Client: One leucine stands out on this target, a DUF4440 domain-containing protein from Streptomyces: it lies on a helix, and three light-chain residues of the starting antibody rest against it. Here are the sequences, numbered sequentially along each chain.
Target: MSQESEDVNAAIAGELRLMDPAVRASRSLAGALLDPEFVEVGASGRRWTYEEMLSALPGLDGGGADRPRHEPSDMAGEVLGPGLVHLTYETVLDGARARRSSLWRRRAGETAWRMYYHQATPVPAGAGSPDRTPPAPDGPA
Starting antibody, VH and VL: VH: EVKLLESGPGLVQPSQTLSLTCTVSGFSLTDYDVSWVRQPPGKGLEWIAAIKDPENKNYNSALKSRLSINRDTSKSQVFLKMNSLQTEDTAIYFCTRSDRSLELDYWGPGTMVTVSS VL: DIQMTQSPPSLSASLGDKVTITCQASQDISYKLAWYQQKPGKAPRQLIRYAMLRDLGTPSRFSGSGSGRDFSFSISNVASEDIASYYCLQFSKGYTFGAGTKLEIK

Computed backbone of the complex, before any changes:
């Protein structure tokens, strides 16, 4: 695999791990996946910092045994520069749809990829369900 | 609650046409693809066909010439036909739903089809 | 078409063991692989999504890893209720199941 393909796969792996309830419930595991300069603008419009997010994650939608199922789809990544990957995807959580963008960073001299920025934009009911973008050459629709 | 339920003839003879129905509830066929998957006794799972809508149907390439998949959204039903049945088509037939990531998330209990003279 | 090679075809384990099942894809499928459990006489149940994400209700002793072409599924602390067949499924281009792995407890 190319270095860019490996970098995109590493960012996707990190994003998927942050959807895992066990990771979200663990400050140490989640903290290893967030950049110390992390910022998120959530679907509500609220801005979250690294410390705020780590303190809140155990109690958010991804915490506890009765949490809603995450349904990511259309996940795609692009290397924007050395150590910088942009991911885009869509989620459904409790029937609520959001389009999401993440920036993952690997700092010079480090091997770990960490989420530097995340933004969720809610999709209003009736705003055009994604049909699936692309890939789809042959095989099931 | 999402549910899928298969129904079919049970026993059919070689050369005949198999007709299977999947009745769904708890979701709309306009929002999710439905697939058929079969499993011969003692063997593994084999995907056969999927339908998104009348313009978007997909078939297992080895079986495509014998298969037809259709749906009736007003009845919440998906139909599979398989022509020219052979004894090797003996299997449990499952219908299953593709989620938005295309993973097969909900399954019916399956219906046994035996092809025997 | 994408081929999936699953190993081993069968496993025998003692209670409390760790077991590992592998799937190899004939081409890069990124993370588009799922793992299913099927108990005798039942429909398959999804355990792992996107190669590594446990589905809701999947016990923590089940895990998945890998990307690209090489994938692993592990059960730590095997219990008697884990007697089942296990299948990988690629969903990158069409659907292809692995041949399955039958787990028995000694």
């Amino acid at each position: 695999m190319s270095q860019e393909s490996e970098d995109v796969n590493a960012a996707i792996a990190g994003e998927l791990r942050l959807m895992d309830p066990a990771v979200r419930a663990s400050r140490s595991l989640a903290g290893a996946l967030l950049d110390p300069e992390f910022v998120e603008v959530g679907a509500s419009g609220r801005r979250w910092t690294y410390e705020e997010m780590l303190s809140a994650l155990p109690g958010l939608d991804g915490g506890g045994a009765d949490r809603p199922r995450h349904e990511p789809s259309d996940m795609a990544g692009e290397v924007l520069g050395p150590g910088l990957v942009h991911l885009t995807y869509e989620t459904v959580l409790d029937g609520a749809r959001a389009r999401r963008s993440s920036l993952w960073r690997r700092r010079a001299g480090e091997t770990a990829w960490r989420m530097y920025y995340h933004q969720a934009t809610p999709v209003p009911a009736g705003a055009g369900s994604p049909d699936r973008t692309p890939p789809a050459p042959d095989g099931p629709a | 609650e999402v549910k899928l339920l298969e129904s079919g003839p049970g026993l059919v003879q070689p050369s005949q046409t198999l007709s299977l129905t999947c009745t769904v509830s708890g979701f709309s066929l306009t929002d999710y693809d439905v697939s058929w998957v079969r499993q011969p006794p003692g063997k593994g799972l084999e995907w056969i066909a999927a339908i998104k809508d009348p313009e978007n149907k997909n078939y297992n390439s080895a079986l495509k010439s014998r298969l037809s998949i259709n749906r009736d959204t007003s009845k919440s039903q998906v139909f599979l036909k398989m022509n020219s049945l052979q004894t090797e088509d003996t299997a449990i037939y499952f219908c299953t739903r593709s989620d938005r990531s295309l993973e097969l998330d909900y399954w019916g209990p399956g219906t046994m089809v035996t092809v025997s003279s | 078409d994408i081929q999936m090679t699953q190993s081993p075809p069968s496993l025998s384990a003692s209670l409390g063991d760790k077991v590992t099942i592998t799937c190899q894809a004939s081409q890069d499928i990124s993370y588009k692989l799922a793992w299913y459990q099927q108990k005798p006489g039942k429909a398959p149940r999804q355990l792992i999504r996107y190669a590594m994400l446990r589905d809701l209700g999947t016990p923590s002793r089940f895990s998945g890893s890998g990307s690209g072409r090489d994938f692993s599924f592990s059960i730590s602390n095997v219990a008697s209720e884990d007697i089942a067949s296990y299948y990988c499924l690629q969903f990158s281009k069409g659907y292809t199941f692995g041949a399955g792995t039958k787990l028995e407890i000694k």

Consultant: That leucine is target Leu16, touched by L:Tyr31, L:Tyr50 and L:Met52. Around it, L:Arg54 forms a salt bridge with target Asp20, L:Asp55 forms one with target Arg69, and L:Ser30 hydrogen-bonds to target Asn9. The heavy chain contributes little: H:Ser101 rests on target Ser73, while H:Arg100 and H:Asp105 each sit near a target residue of like charge. All structures and binding effects here are computed estimates, and no experiment has tested them.

Client: Take glutamate in place of H:Lys52 in CDR-H2, with phenylalanine in place of L:Met52 in CDR-L2. How does that design do?

Consultant: It comes out behind in the prediction, so the start remains the best design so far. H:Lys52 has no steady target contact, but L:Met52 lies against target Ala13, Leu16 and Arg17. The new placement is unreliable; perhaps a rigid ring fits less well there than methionine's flexible chain.

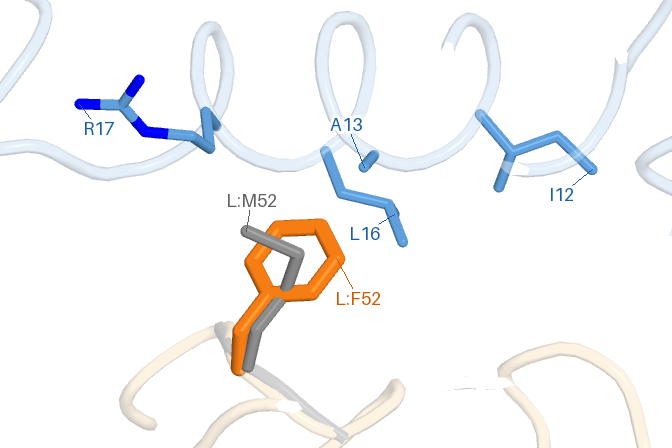
Phenylalanine in place of L:Met52 (orange, old side chain gray), laid onto the earlier pose near target Ala13, Leu16 and Arg17 (blue). These views use one predicted model apiece and draw its polar contacts as dashes; the description keeps to bonds found in a majority of the models.

Client: Next, arginine in place of H:Ser101 in CDR-H3, leucine in place of L:Arg49 in the framework, and valine in place of L:Leu53 in CDR-L2?

Consultant: Predicted affinity is lower, and none of the three is kept. L:Arg49 hydrogen-bonds to the backbone of target His70, although it also sits close to the like-charged Arg69. L:Leu53 covers target Met19 and Asp20. The new contacts can't be read with confidence, but leucine's side chain cannot make arginine's hydrogen bond, which may contribute.

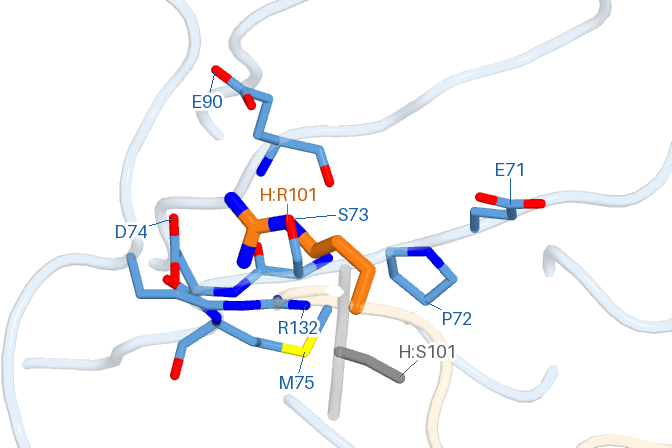
Arginine in place of H:Ser101, laid onto the earlier pose, with target Glu71, Ser73, Asp74 and Arg132 among the residues drawn.

Client: What about phenylalanine in place of H:Ser101, glutamate in place of L:Tyr31 in CDR-L1, and tryptophan in place of L:Lys93 in CDR-L3?

Consultant: This design is predicted to diminish binding, and the start stays in place. L:Lys93 has no steady contact to lose. L:Tyr31 does: it lies against target Asn9, Ile12, Ala13 and Leu16 and hydrogen-bonds to the backbone of Asn9. No dependable pose shows what replaces this, but a charged glutamate probably suits that largely greasy patch poorly.

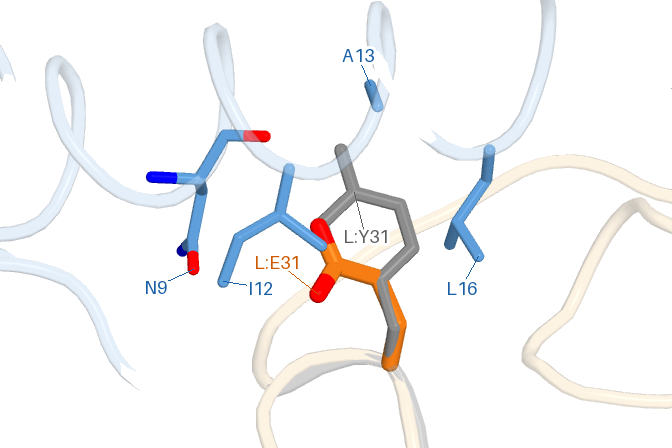
Glutamate in place of L:Tyr31, laid onto the earlier pose beside target Asn9, Ile12, Ala13 and Leu16.

Client: Then try the opposite charge: arginine in place of L:Tyr31, together with leucine in place of L:Asp55 in CDR-L2.

Consultant: Those mutations are expected to hurt, so neither is carried forward. At stake are tyrosine's contacts with the helix and L:Asp55's salt bridge to target Arg69. The model gives no trustworthy new pose. Like glutamate, arginine would bring a charge to the greasy patch, a plausible cause, but the two mutations aren't separated.

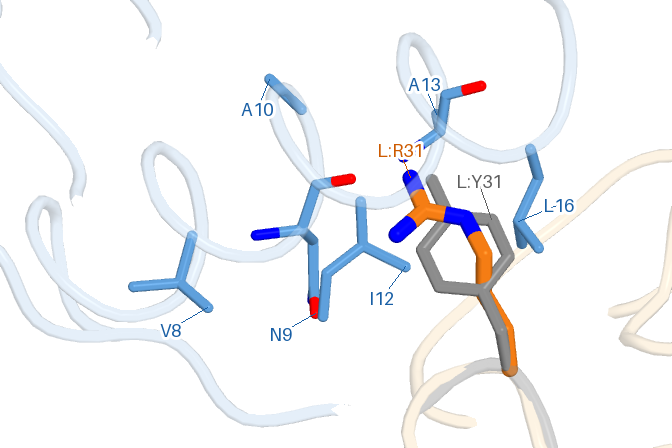
Arginine in place of L:Tyr31, laid onto the earlier pose near target Asn9, Ile12, Ala13 and Leu16.

Client: And aspartate in place of H:Asn56 in CDR-H2, phenylalanine in place of H:Leu102 in CDR-H3, and serine in place of L:Asp28 in CDR-L1?

Consultant: The prediction puts this design behind the best design so far, which is still the start. H:Asn56 and H:Leu102 have no steady contacts, and L:Asp28 only grazes target Met1 and Ser5. With the new pose uncertain as well, the contacts don't explain the result.

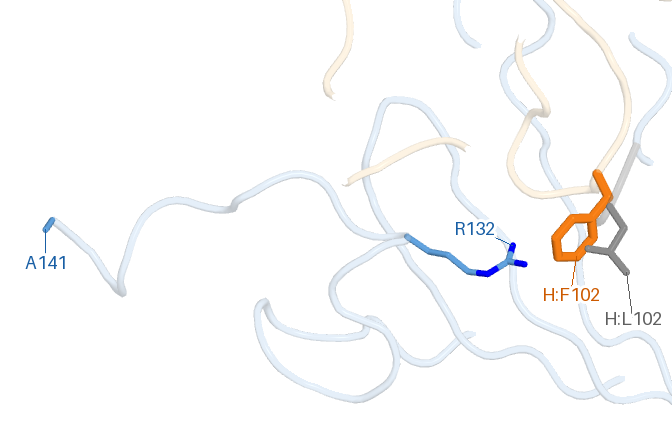
Phenylalanine in place of H:Leu102, with target Arg132 and Ala141 drawn.

Client: Staying in CDR-H3: phenylalanine in place of H:Asp99, serine in place of H:Leu102, and tyrosine in place of H:Glu103?

Consultant: Predicted affinity is much higher, and all three mutations carry forward in the new best design so far. H:Tyr103 gains a hydrogen bond to target Glu71, where H:Glu103 had no steady contact. H:Phe99 and H:Ser102 make none. The pose shifts: H:Arg100 now pairs with target Asp74, and L:Asp28 reaches target Met1 and Asn9, while H:Ser101 leaves Ser73 and L:Arg49 leaves Arg69. A neutral, polar tyrosine may suit acidic Glu71 better than another acid, but the credit belongs to the three together.

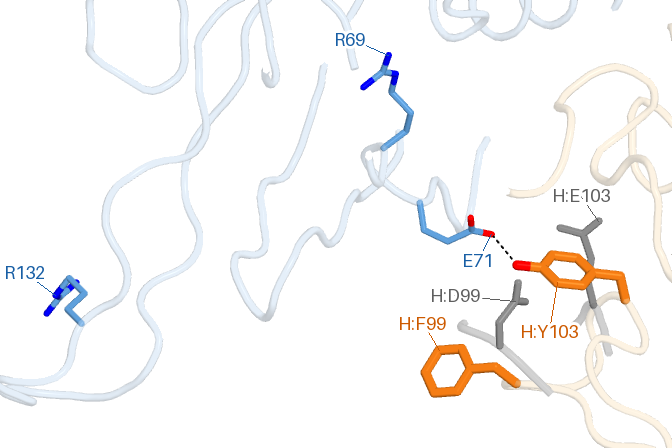
Tyrosine in place of H:Glu103 and phenylalanine in place of H:Asp99, near target Arg69, Glu71 and Arg132.

Client: From that design, alanine in place of L:Asp28 and glycine in place of L:Ser30, both in CDR-L1?

Consultant: It falls well behind in the prediction, so both original residues stay. L:Asp28 and L:Ser30 each hydrogen-bond to target Asn9, and the aspartate also touches Met1. The new pose is unclear, but neither replacement has a polar side chain to restore those bonds, which fits the large drop.

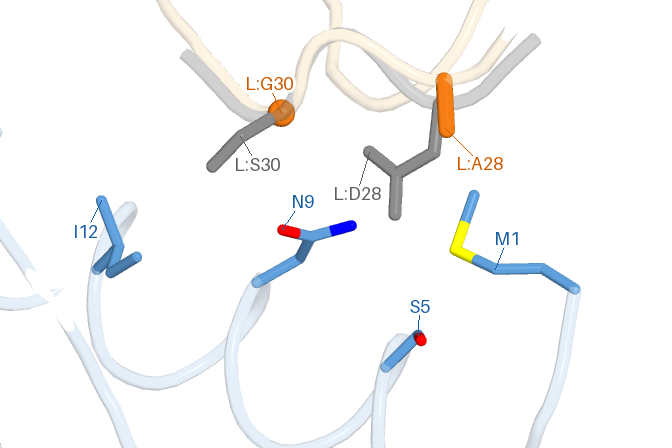
Alanine in place of L:Asp28 and glycine in place of L:Ser30, near target Met1, Ser5, Asn9 and Ile12.

Client: Now serine in place of H:Asp31 in CDR-H1, with glycine in place of H:Arg100 and methionine in place of H:Ser101 in CDR-H3?

Consultant: This is predicted to diminish binding strongly, and it is set aside. H:Asp31 and H:Ser101 have no steady contacts, whereas H:Arg100 forms the salt bridge with target Asp74. Glycine cannot keep that charge pair. Its loss might contribute, but the other two mutations and an unreliable pose leave the cause open.

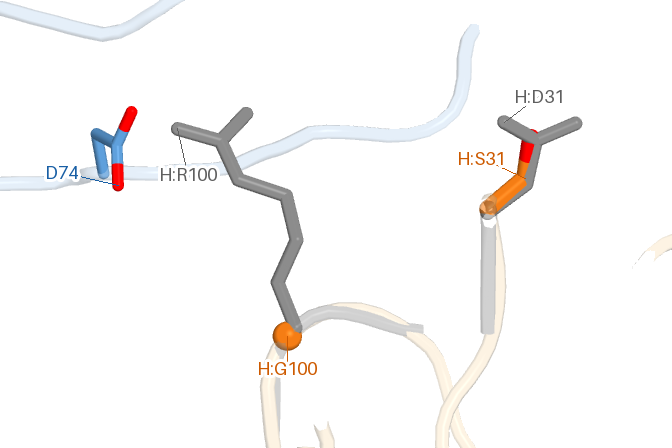
Glycine in place of H:Arg100 and serine in place of H:Asp31, laid onto the earlier pose, with target Asp74 drawn.

Client: Suppose H:Arg100 stays, and the design has serine in place of H:Asp31, methionine in place of H:Ser101, and methionine in place of L:Lys32 in CDR-L1?

Consultant: Predicted affinity is again much lower, and the best design so far is unchanged. None of the three original residues holds a steady target contact, and the new arrangement is uncertain. The contacts give no explanation.

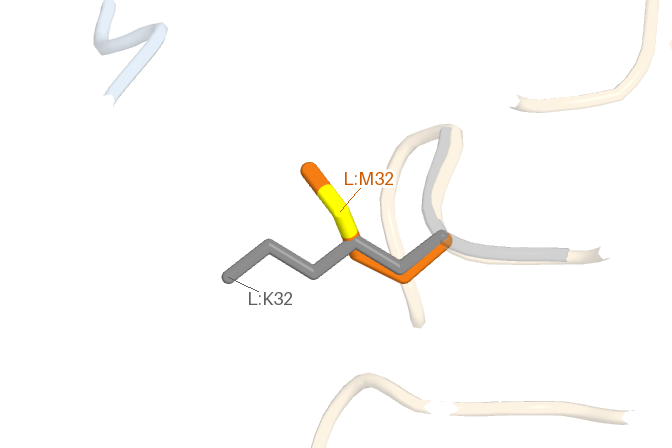
Methionine in place of L:Lys32, laid onto the earlier pose; no target residue is close enough to be drawn.

Client: How about proline in place of H:Arg100, histidine in place of L:Tyr31, and leucine in place of L:Tyr50 in CDR-L2?

Consultant: That combination is expected to hurt, and is not adopted. Histidine still rests on target Ile12, Leu16 and Met75 but loses tyrosine's hydrogen bond to the backbone of Met75. Leucine still covers Leu16 and Pro72 but drops the bond to the backbone of Pro72. The salt bridge to Asp74 and L:Asp28's bond to Asn9 go too, while L:Ser67 gains contact with Asn9. The likely problem is that greasy contact survives while polar contacts disappear.

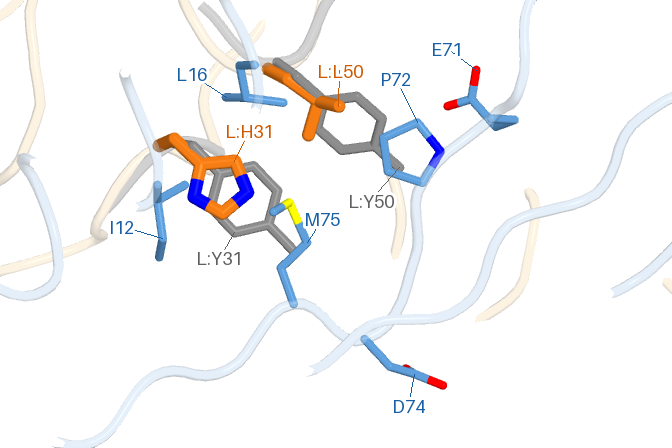
Histidine in place of L:Tyr31 and leucine in place of L:Tyr50, near target Leu16, Glu71, Pro72 and Met75.

Client: Let's strip one back to just serine in place of H:Asp31 and methionine in place of H:Ser101.

Consultant: The pair alone lands far behind in the prediction, so the large loss does not need the L:Lys32 mutation. Neither position touches the target steadily before or after. Elsewhere, H:Phe99 gains target Val92 and L:Tyr31 turns from the backbone of Met75 to Asn9, while L:Asp28 loses Met1 and Asn9. Those mixed shifts don't clearly account for the size of the drop. The original pair stays.

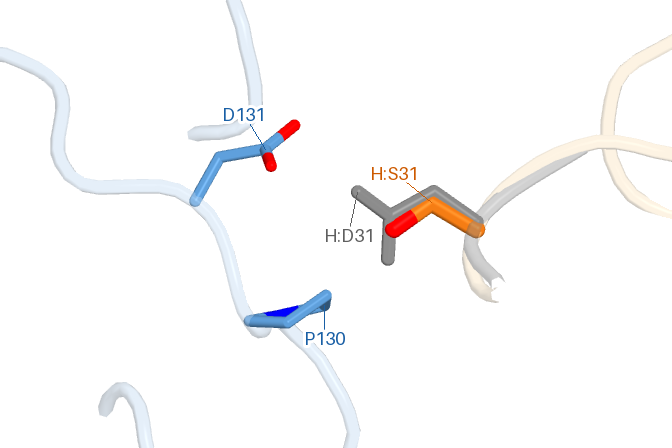
Serine in place of H:Asp31, with the old binder laid onto the new pose and target Pro130 and Asp131 drawn.

Client: Back on the light chain: arginine in place of L:Tyr31, leucine in place of L:Met52, and proline in place of L:Arg54 in CDR-L2?

Consultant: Binding is predicted to weaken greatly, and the best design so far stands. L:Tyr31 and L:Met52 both lie along the helix, and L:Arg54 pairs with target Asp20. The new pose can't be trusted, but uncharged proline cannot keep that salt bridge, one probable cost among three mixed mutations.

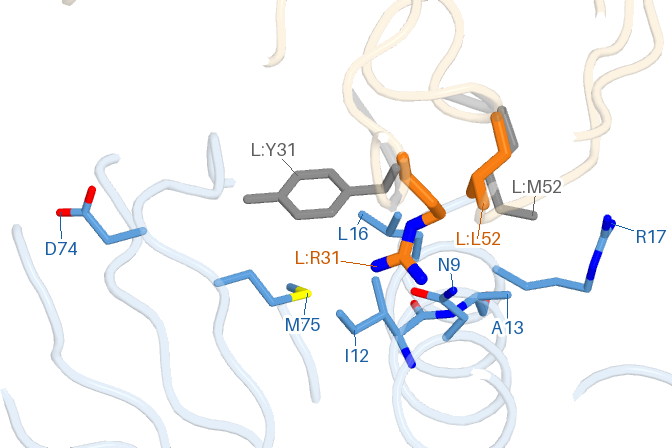
Arginine in place of L:Tyr31 and leucine in place of L:Met52, laid onto the earlier pose near target Ile12, Ala13, Leu16 and Arg17.

Client: Gentler swaps, then: asparagine in place of L:Asp28, phenylalanine in place of L:Tyr31, and valine in place of L:Met52?

Consultant: Even so, predicted affinity is far lower, and none is retained. L:Met52 spans target Ala13, Leu16 and Arg17, and the shorter valine may cover less of them. The model offers no firm replacement contacts, so the shares of the three can't be divided.

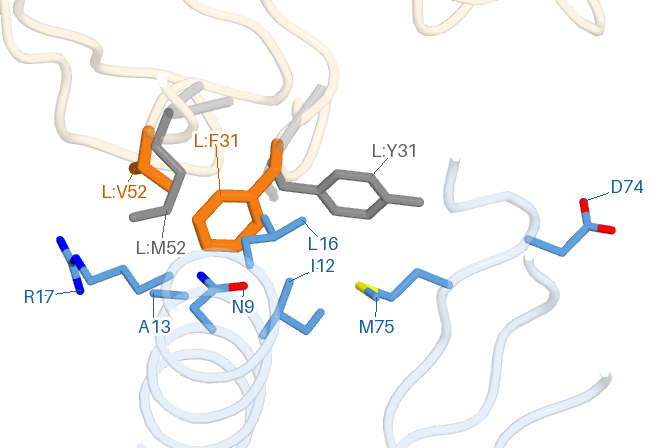
Phenylalanine in place of L:Tyr31 and valine in place of L:Met52, near target Ile12, Ala13, Leu16, Arg17 and Met75.

Client: What of valine in place of L:Tyr31 and tryptophan in place of L:Tyr50?

Consultant: This design comes out ahead, and both mutations carry forward in the new best design so far. Valine keeps target Ile12 and Leu16 but gives up Met75. Tryptophan keeps Leu16 and Pro72, trading the bond to Pro72's backbone for one to Glu71. L:Ser67 gains Asn9, while H:Arg100 loses its salt bridge with Asp74. Tryptophan's large aromatic surface and ability to hydrogen-bond probably suit this spot, though the pair was changed together.

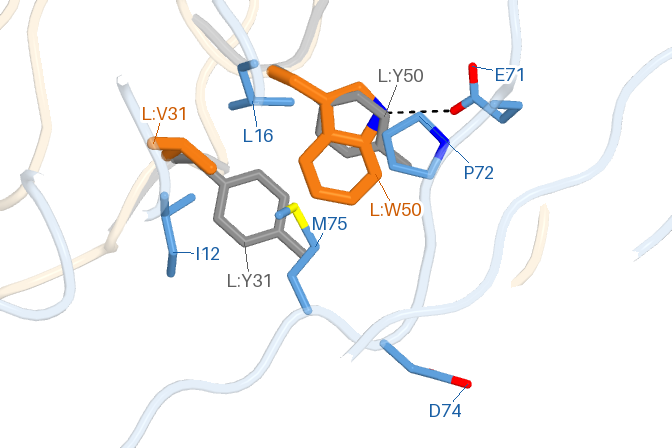
Tryptophan in place of L:Tyr50 and valine in place of L:Tyr31, near target Ile12, Leu16, Glu71, Pro72 and Met75.

Client: Building on that, histidine in place of H:Arg100, glutamine in place of L:Asp28, and tryptophan in place of L:Met52?

Consultant: It is predicted to bind much more weakly, so these mutations are dropped. The binder adopts a different pose: H:His100 meets target Glu4, Ser5, Val8 and Asn9, but L:Gln28 loses Met1 and Asn9, and L:Trp52 trades Ala13 and Arg17 for Met19 and Arg69. Tryptophan's bulk may be unsuited to methionine's place, though the three changes aren't separated.

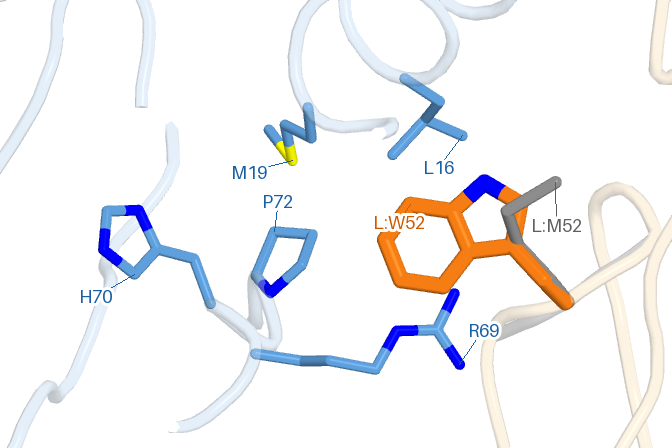
Tryptophan in place of L:Met52, with the old binder laid onto the new pose near target Leu16, Met19, Arg69 and Pro72.

Client: Which design is the overall best, then?

Consultant: The one with valine at L:31 and tryptophan at L:50, on top of H:Phe99, H:Ser102 and H:Tyr103. Its predicted affinity is far above the start's, with moderate confidence in the modeled interface.
Best design, VH and VL: VH: EVKLLESGPGLVQPSQTLSLTCTVSGFSLTDYDVSWVRQPPGKGLEWIAAIKDPENKNYNSALKSRLSINRDTSKSQVFLKMNSLQTEDTAIYFCTRSFRSSYLDYWGPGTMVTVSS VL: DIQMTQSPPSLSASLGDKVTITCQASQDISVKLAWYQQKPGKAPRQLIRWAMLRDLGTPSRFSGSGSGRDFSFSISNVASEDIASYYCLQFSKGYTFGAGTKLEIK

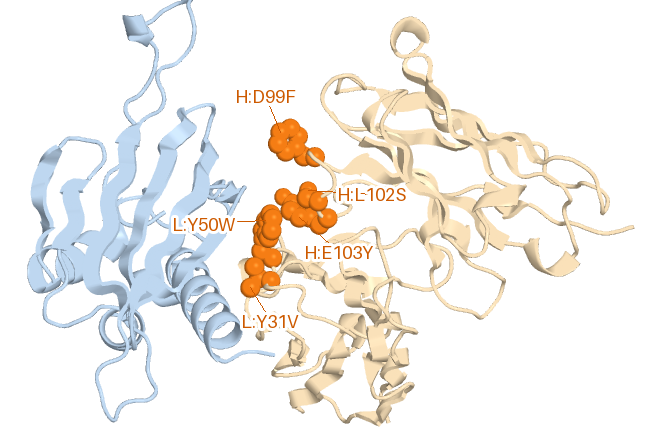
The whole final complex, target pale blue and binder pale orange, with the side chains that differ from the start as orange spheres.

Client: So what does this target want from a binder?

Consultant: The predictions favor a light chain that covers the helix around target Leu16. At L:31, a small greasy valine appears in the best design, while designs with glutamate or arginine there fall behind. At L:50, a broad aromatic that can also hydrogen-bond looks best: tryptophan covers Leu16 and Pro72 and reaches Glu71. L:Met52 is worth keeping, since every design replacing it, with phenylalanine, leucine, valine or tryptophan, does worse, though always alongside other mutations.

Client: And the polar contacts?

Consultant: Keep L:Asp28 and L:Ser30 for Asn9; every design that changes either one falls behind, again in combinations. A positive charge at L:54 suits Asp20, and one at L:49 pairs with Glu71 in the best design. On the heavy chain, H:Tyr103 offers Glu71 a neutral hydrogen-bonding partner. H:Arg100's bridge to Asp74 seems dispensable, as the best design lacks it. Avoid charges against the greasy helix face, and avoid changing H:Asp31 and H:Ser101 together to serine and methionine: that pair is predicted to be costly, for reasons the contacts don't reveal.